The target was an endonuclease domain-containing protein from Streptomyces: MYWCTCCQQELPLSDFRVDGQRGLPRSQCRLCAGIDLRAAKHQRSFIEILRLFKHQGFKCALCPVVHEHENGLHLDHDHKCCPNKGESCGKCIRGLLCWGCNAGAIPWYERIRGVHLPYEPLESYLDRPPALVIGLITRDA

The starting binder was a nanobody (VHH), numbered here sequentially along its chain: EVQLVESGGGLVQAGESLRLSCAASGSSSSGLPMGWYRQPPGKQREGVAAILHFRIKLYAESVKGRFAISKANAKNTVYLQMNSLRPEDTAVYYCKVLYDGNEYWGQGTQVTVSS

The two are predicted to dock like this:
Amino acid sequence: MYWCTCCQQELPLSDFRVDGQRGLPRSQCRLCAGIDLRAAKHQRSFIEILRLFKHQGFKCALCPVVHEHENGLHLDHDHKCCPNKGESCGKCIRGLLCWGCNAGAIPWYERIRGVHLPYEPLESYLDRPPALVIGLITRDA
Amino acid sequence: EVQLVESGGGLVQAGESLRLSCAASGSSSSGLPMGWYRQPPGKQREGVAAILHFRIKLYAESVKGRFAISKANAKNTVYLQMNSLRPEDTAVYYCKVLYDGNEYWGQGTQVTVSS
């Protein structure tokens, strides 16, 4: 068991990235390090991103069953506002998605939205994403 | 870049089935969203079905319950099983993939359903 300095818990070694040269775990667990990275990339605080994770139950907002957990969840944002992948102004973030939904389903669906093949779960997500539901963003943007 | 090879079209009687396939090559990613569109004679191209994630499948209302989309991710190949075909399903069927922000289209395969 190893101590995570961020969440202040003892966790198994598998919850940490290991320094390849020393074979020792890093000071933060994978979850906390991932929250810090997303917070930095999206101009948000750790606590704000953690609120989003907790709201979604640490699961993809679109998948009823999470299959791609090894790399964690990706923070989706409106690319019309901030076109760069993996980073944003923080005002256009939407929710946490698995890789397949974030890199595939959302970009594909947005190209056909309002024209072909409506799908209620994706419409719901795009109209009222988790970040809007918990008050991290507003619709005035 | 990405090349799409479509097959499985043909002439069939109403009520029969066809299975279309589309293989995408030239990409290292196996998780690409793929879909089928069709262009009926004298009409605009319309969406038929798409598979965006193995659990996220989209269908036009006119084909729900009759058509089924599936994908072999290891081959980047999408399939469209078309059952209970009707004369109004007659169209050129096109495969589409989205890769690296660009749309790629197949050349199309003719499906003709006679009464």
């Amino acid at each position: 068991m190893y101590w995570c300095t961020c969440c202040q818990q003892e966790l198994p070694l598998s919850d940490f990235r290991v320094d390849g040269q020393r074979g020792l775990p890093r000071s933060q667990c994978r979850l906390c390090a991932g929250i810090d990275l997303r917070a930095a990339k999206h101009q948000r605080s750790f606590i704000e991103i953690l609120r989003l994770f907790k709201h979604q139950g640490f699961k993809c907002a679109l998948c009823p069953v999470v299959h791609e957990h090894e790399n964690g969840l990706h923070l989706d944002h409106d690319h019309k506002c901030c076109p760069n992948k993996g980073e944003s102004c923080g005002k256009c973030i939407r929710g946490l998605l698995c890789w397949g939904c974030n890199a595939g389903a959302i970009p594909w669906y947005e190209r056909i939205r309002g024209v072909h093949l409506p799908y209620e779960p994706l419409e719901s997500y795009l109209d009222r994403p988790p970040a809007l539901v918990i008050g991290l963003i507003t619709r005035d943007a | 870049e990405v090349q799409l090879v479509e097959s499985g079209g043909g002439l069939v009687q109403a009520g029969e089935s066809l299975r279309l396939s589309c293989a995408a090559s030239g990409s290292s990613s196996s998780g690409l969203p793929m879909g089928w569109y069709r262009q009926p004679p004298g009409k605009q191209r319309e969406g038929v079905a798409a598979i965006l994630h193995f659990r996220i499948k989209l269908y036009a209302e006119s084909v729900k319950g009759r058509f089924a989309i599936s994908k072999a991710n290891a081959k980047n190949t999408v399939y469209l099983q078309m059952n209970s075909l009707r004369p109004e399903d007659t169209a050129v069927y096109y495969c589409k993939v989205l890769y690296d922000g660009n749309e790629y289209w197949g050349q199309g395969t003719q499906v003709t359903v006679s009464s």

The site combined helical target residues, including Gly100, Cys101, Gly104, Ala105, Pro107, Trp108, Tyr109 and Arg111, with loops around Pro64 and Tyr119. In the starting complex, the binder surrounded target Trp108 with Pro33 from CDR1, Ala50 and Leu52 from CDR2, and Lys96 and Leu98 from CDR3. CDR2 also reached both target loops, while CDR3 made polar contacts with target Arg111.

All complexes were modelled, and every binding outcome was a prediction rather than a measurement. Each mutant was made from, and compared with, the best design so far, called the template.

## Mutant 1: Leu58Lys and Asn102Gly

With Leu58Lys in CDR2 and Asn102Gly in CDR3, the modelled interaction became much weaker. Binder Leu58 had rested against target Tyr109, Leu117 and Tyr119, whereas binder Asn102 had no consistent partner. The mutant could not be placed reliably on the target. A charge in that largely nonpolar patch was the likelier cause, although the substitutions were not separated.

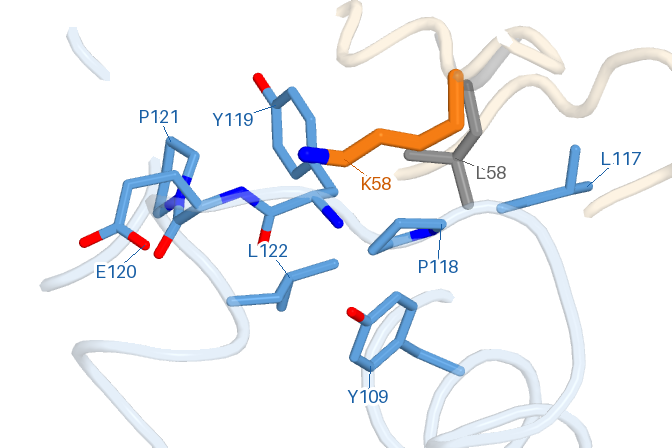
Leu58Lys overlaid on the template pose near target Tyr109, Leu117 and Tyr119, with the old side chain gray, the new one orange and target residues blue. These views use one predicted model apiece and draw its polar contacts as dashes; a bond that most other predictions lack is treated as absent in the text.

## Mutant 2: Pro33Gln and Gly35Leu

The CDR1 pair Pro33Gln and Gly35Leu was expected to hurt severely. Binder Pro33 had lain against target Gly104 and Trp108, and binder Gly35 had grazed the same tryptophan. No dependable binding arrangement emerged, perhaps because two larger side chains crowded a close approach to the helix.

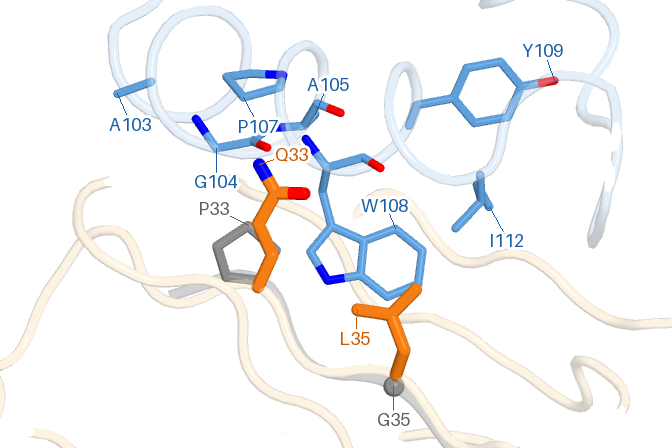
Pro33Gln and Gly35Leu overlaid on the template pose, beside target Gly104 and Trp108.

## Mutant 3: Gly31Val and Leu98Trp

The predicted effect of Gly31Val in CDR1 with Leu98Trp in CDR3 was strongly negative. Binder Gly31 had made no lasting contact, but Leu98 had fitted against target Pro107, Trp108 and Arg111. The mutant's placement was uncertain. An indole ring may have suited that space poorly, or valine may have restricted the CDR1 backbone.

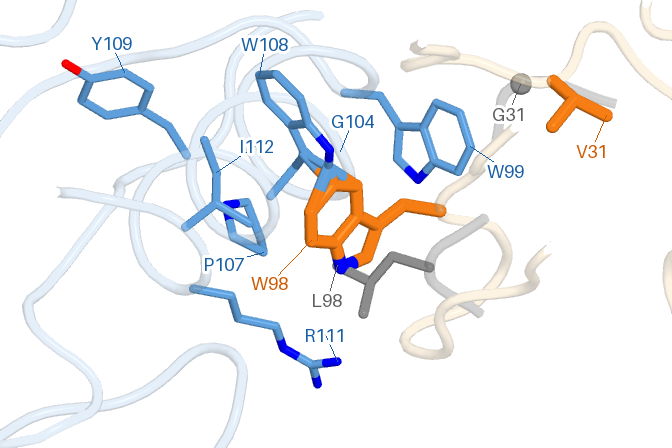
Leu98Trp and Gly31Val, with target Trp99, Pro107, Trp108 and Arg111.

## Mutant 4: Arg55Val and Leu58His

Combining Arg55Val and Leu58His in CDR2 made the modelled interaction far weaker. Binder Arg55 had leaned on target Pro64, and binder Leu58 on the patch around target Tyr109. No reliable complex remained to inspect, but valine has less reach than arginine and histidine is more polar than leucine, so either could have disturbed the packing.

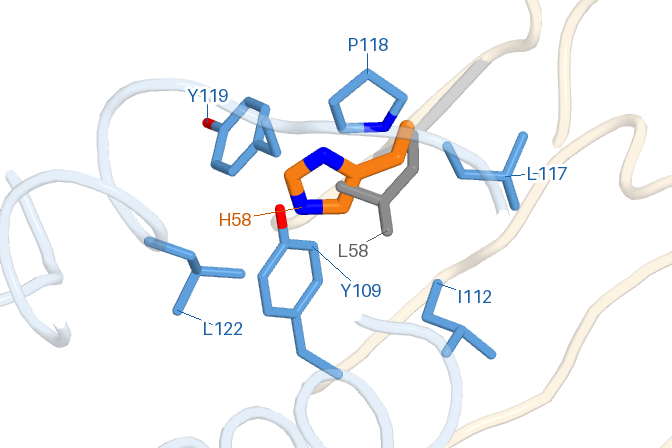
Leu58His overlaid on the template pose, among target Tyr109, Leu117 and Tyr119.

## Mutant 5: Pro33Thr and Phe54Val

Pro33Thr in CDR1 and Phe54Val in CDR2 had a large negative predicted effect, leaving the starting design as the template. The proline had met target Gly104 and Trp108, and the phenylalanine target His67. The mutant had no well-defined orientation. Losing the rigid proline ring may have loosened CDR1, though the smaller side chain at binder position 54 could also have contributed.

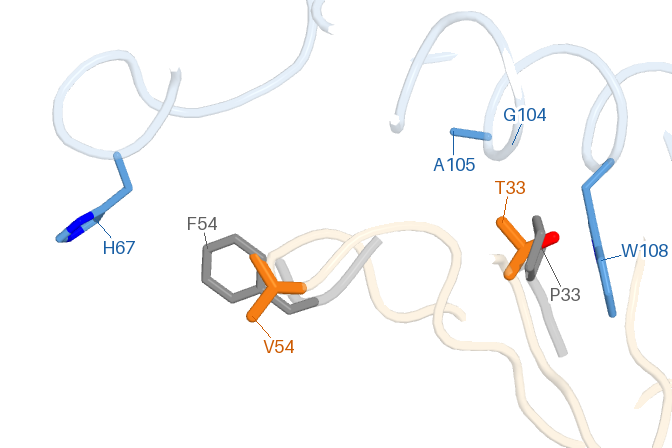
Pro33Thr and Phe54Val, with target His67, Gly104 and Trp108.

## Mutant 6: Ser30Thr and Arg55Tyr

With Ser30Thr in CDR1 and Arg55Tyr in CDR2, the modelled interaction became stronger. Where the arginine had met only target Pro64, the tyrosine covered both Pro64 and Val65. Binder Thr30 also brushed target Trp99, whereas serine had had no steady partner. An aromatic face spread over a nonpolar loop was the more plausible source of the gain, but neither substitution was tested alone. Both were carried into the new template.

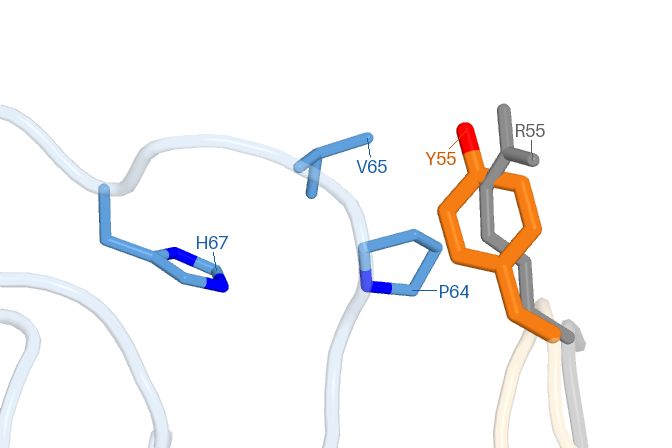
Arg55Tyr beside target Pro64, Val65 and His67.

## Mutant 7: Leu52Thr

The single CDR2 substitution Leu52Thr was expected to hurt greatly. Binder Leu52 had sat against target Ala105 and Trp108, on one face of the helix, and its replacement was enough to leave the complex poorly defined. Threonine is shorter, polar and branched close to the backbone, so it probably could not fill the same hydrophobic space.

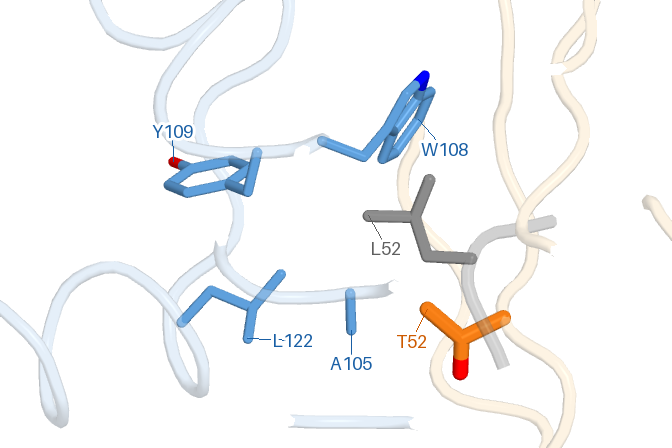
Leu52Thr facing target Ala105, Trp108 and Tyr109.

## Mutant 8: Lys57Gly and Leu58Phe

For Lys57Gly and Leu58Phe in CDR2, the predicted effect was strongly negative. Binder Lys57 had only skimmed target Tyr119, while binder Leu58 had engaged target Tyr109, Leu117 and Tyr119. The new contacts could not be established. Phenylalanine preserved hydrophobicity but may have had an unsuitable shape, and glycine may have made the adjoining backbone too flexible.

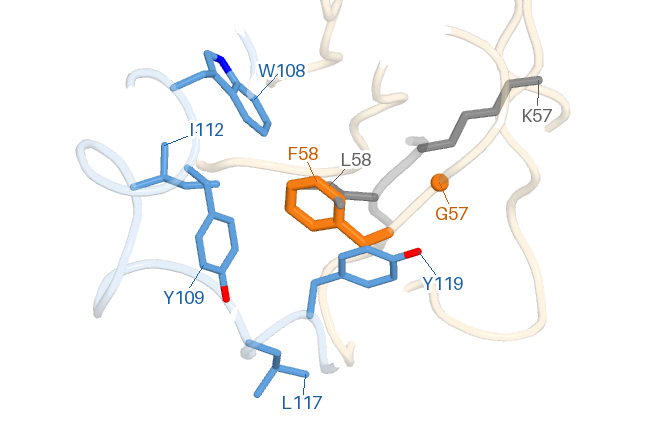
Leu58Phe and Lys57Gly near target Tyr109, Leu117 and Tyr119.

## Mutant 9: Thr30Tyr and Leu58Met

Thr30Tyr in CDR1 and Leu58Met in CDR2 gave a weaker modelled interaction. Methionine retained leucine's target partners, Tyr109, Leu117 and Tyr119, as might be expected of a flexible nonpolar chain. Binder position 30 lost its faint contact with target Trp99, and binder Tyr55 gained one with target His67. These small shifts did not clearly explain the decline.

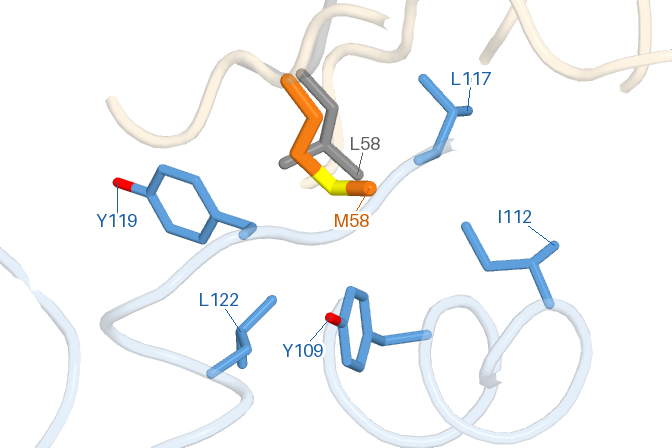
Leu58Met among target Tyr109, Leu117 and Tyr119.

## Mutant 10: Lys57Arg and Gly101Ser

The predicted effect of Lys57Arg in CDR2 with Gly101Ser in CDR3 was roughly neutral, and the template was retained. Arginine grazed target Tyr119 as lysine had, and binder Leu52 picked up a contact with target Tyr109. Serine kept glycine's hydrogen bond to target Arg111, consistent with a bond made through the backbone rather than the side chain.

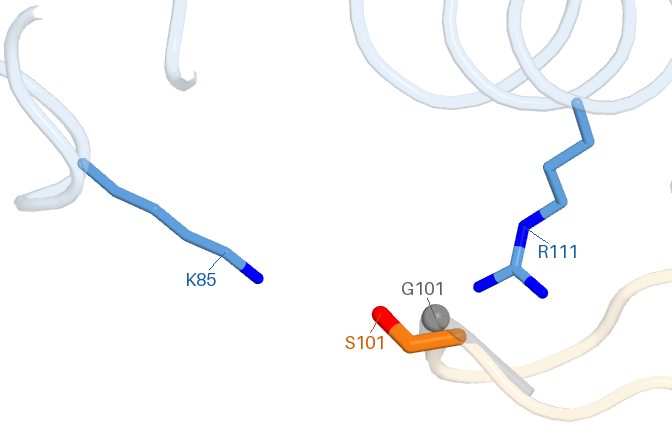
Gly101Ser with target Lys85 and Arg111.

## Mutant 11: Ile56Val and Leu58Phe

Together, Ile56Val and Leu58Phe in CDR2 were expected to hurt badly. Both original residues had pressed against target Tyr119, and the mutant found no convincing orientation. Phenylalanine at binder position 58 had now accompanied a large loss with two different companion substitutions, which suggested, without proving, that the ring fitted poorly.

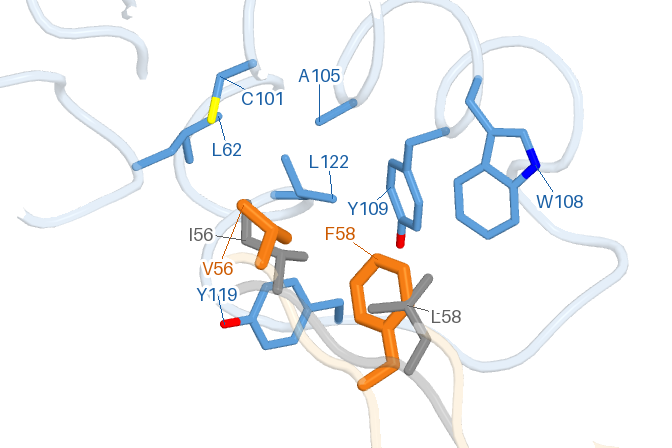
Leu58Phe and Ile56Val, with target Tyr109, Tyr119 and Leu122.

## Mutant 12: Tyr55Asp and Tyr59Asn

After Tyr55Asp and Tyr59Asn in CDR2, the modelled interaction was much weaker. Binder Tyr55 had covered target Pro64 and Val65, and binder Tyr59 had lightly touched target Leu117. The mutant's binding geometry was unresolved. Small polar side chains presumably made poor replacements for the rings, especially a charged aspartate facing proline and valine.

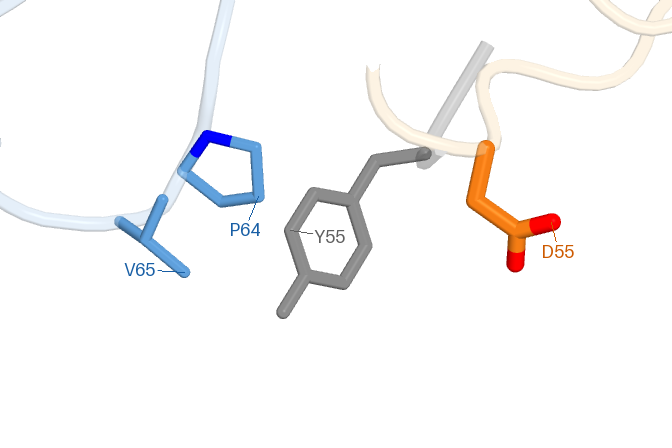
Tyr55Asp overlaid on the template pose, beside target Pro64 and Val65.

## Mutant 13: His53Thr and Asn102Val

His53Thr in CDR2 and Asn102Val in CDR3 were expected to help, and the mutant became the template. Threonine kept histidine's contacts with target Gly100 and Cys101 but gave up Cys98. Valine, like asparagine, only grazed target Arg111. Elsewhere, binder Tyr55 extended its contact to target Cys63, and binder Glu103 lost its salt bridge with target Arg111. The smaller threonine may have let CDR2 settle closer to the target loop, though the gain could be assigned only to the pair.

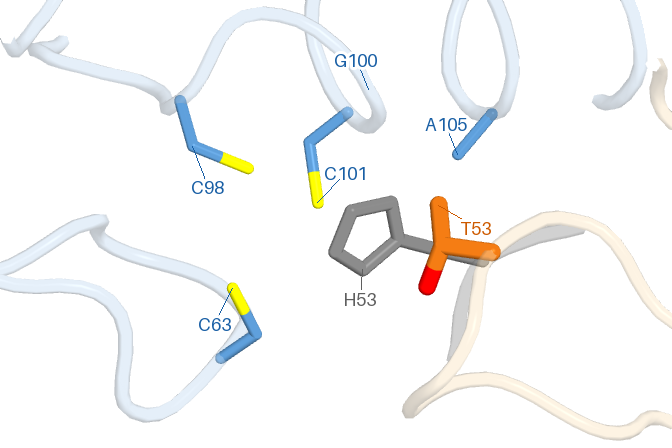
His53Thr near target Cys63, Cys98, Gly100 and Cys101.

## Mutant 14: Phe54Glu

On its own, Phe54Glu in CDR2 had a positive predicted effect and was carried forward. Although binder Phe54 had met target His67 in the starting design, it had no steady partner in this template, and glutamate acquired none. A contact between binder Tyr37 and target His116 disappeared. The contacts therefore did not account for the gain; one possibility was that a charged side chain suited a position facing solvent.

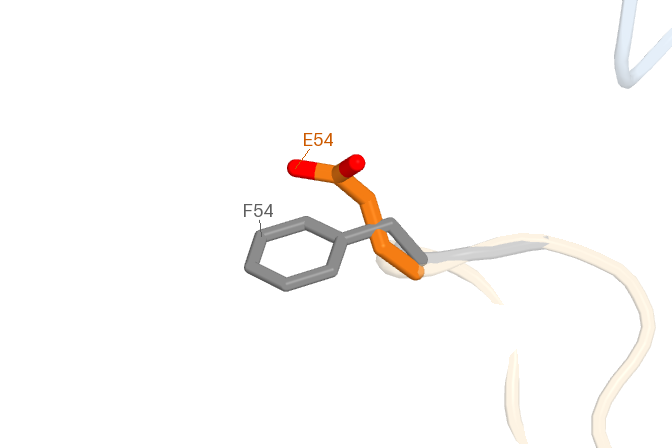
Phe54Glu, with no target residue near enough to be drawn.

## Mutant 15: Pro33Met and Leu98Phe

Pro33Met in CDR1 with Leu98Phe in CDR3 made the modelled interaction far weaker. Methionine still reached target Gly104 and Trp108. Phenylalanine, however, touched only target Trp108, losing leucine's contacts with Pro107 and Arg111. A flat ring may have followed the helical surface less well than a branched chain, and the loss of proline's rigidity may have added to the cost.

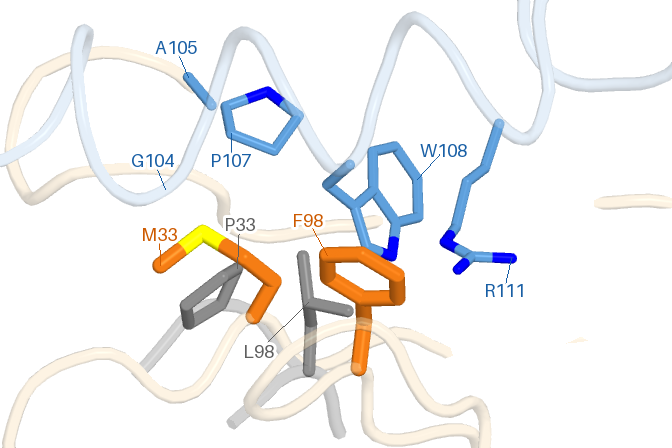
Leu98Phe and Pro33Met, with target Gly104, Pro107, Trp108 and Arg111.

## Mutant 16: Leu52Val and Ile56Leu

The CDR2 substitutions Leu52Val and Ile56Leu were expected to hurt severely. Binder Leu52 had contacted target Ala105 and Trp108, and binder Ile56 target Tyr119. Although both positions stayed aliphatic, the mutant could not be positioned with confidence. This suggested that length and branching mattered here as well as hydrophobicity.

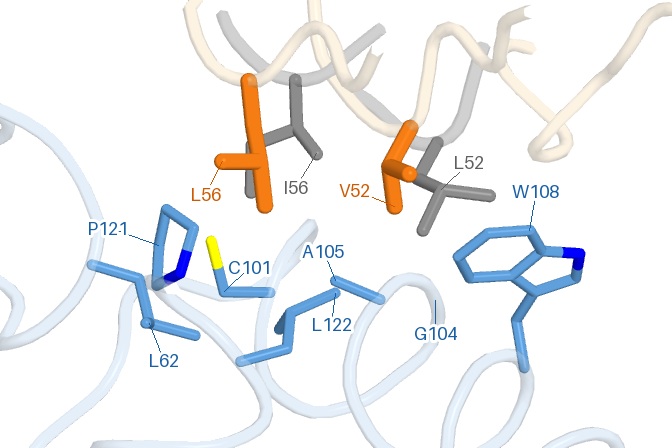
Ile56Leu and Leu52Val near target Leu62, Ala105, Trp108 and Leu122.

## Mutant 17: Ile56Val and Gly101Tyr

For Ile56Val in CDR2 and Gly101Tyr in CDR3, the predicted effect was negative. Valine stayed in contact with target Tyr119. The new tyrosine preserved the backbone hydrogen bond to target Arg111 and added contacts with target Lys85 and Pro107, so no lost partner explained the result. Looser packing by valine or strain from replacing glycine may have outweighed the additions.

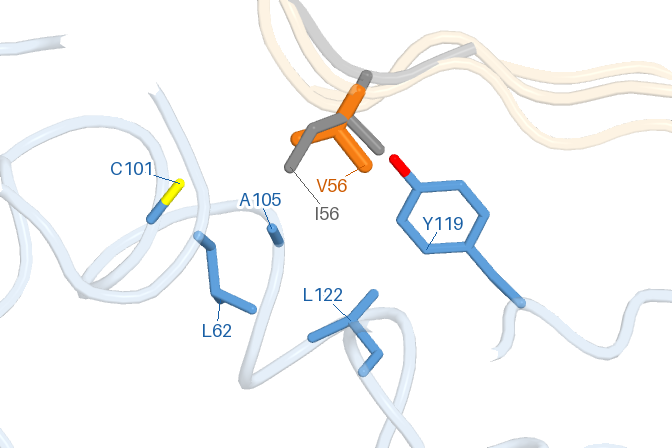
Ile56Val among target Leu62, Tyr119 and Leu122.

## Mutant 18: Leu52Val and Tyr55Phe

With Leu52Val and Tyr55Phe in CDR2, the modelled interaction became much weaker. Valine still met target Ala105 and Trp108, while phenylalanine kept target Cys63 and Pro64 but lost Val65. The unchanged binder Leu58 also parted from target Leu117. Shortening the leucine may have shifted CDR2, though a role for the missing tyrosine hydroxyl could not be excluded.

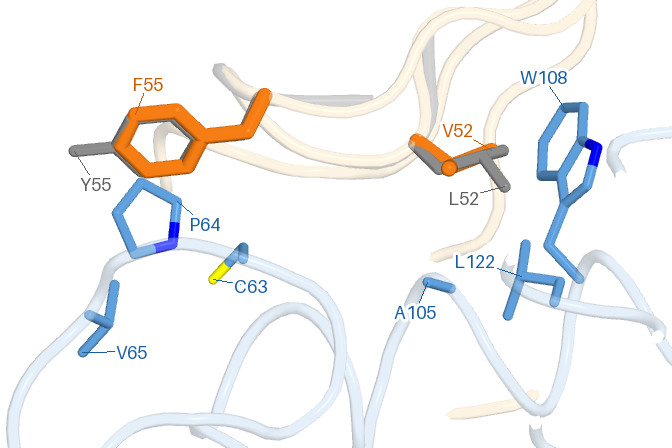
Tyr55Phe and Leu52Val, with target Cys63, Pro64, Val65, Ala105 and Trp108.

## The resulting design

The best design overall was mutant 14: EVQLVESGGGLVQAGESLRLSCAASGSSSTGLPMGWYRQPPGKQREGVAAILTEYIKLYAESVKGRFAISKANAKNTVYLQMNSLRPEDTAVYYCKVLYDGVEYWGQGTQVTVSS

It carried Ser30Thr, His53Thr, Phe54Glu, Arg55Tyr and Asn102Val. Its interface was predicted with confidence, and its modelled interaction was far stronger than that of the starting nanobody.

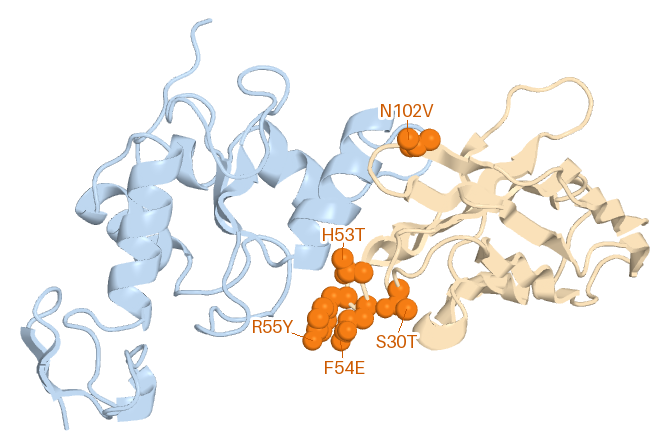
The whole final complex, with the target pale blue, the binder pale orange and the side chains that differ from the start as orange spheres.

The predictions favored a closely fitted nonpolar core. Binder Pro33, Ala50, Leu52, Lys96 and Leu98 enclosed target Trp108, binder Ile56 met target Tyr119, and binder Leu58 spanned target Tyr109, Leu117 and Tyr119. Every mutant that altered binder Pro33, Ile56 or one of those leucines fared worse, although only Leu52 was changed in isolation.

The predicted gains came from around that core. The favored binder had tyrosine at position 55 against target Cys63, Pro64 and Val65, a compact threonine at 53 against target Gly100 and Cys101, and glutamate at the non-contacting position 54. Only the glutamate was shown to help by itself. Binder position 101 bonded to target Arg111 through its backbone, and a small residue, glycine or serine, appeared sufficient there.

The models argued against polar, charged or aromatic replacements for the core leucines, against shortening binder Leu52, and against small side chains at binder position 55. Even conservative exchanges in the core accompanied large predicted losses, and extra contacts alone did not ensure a stronger modelled interaction.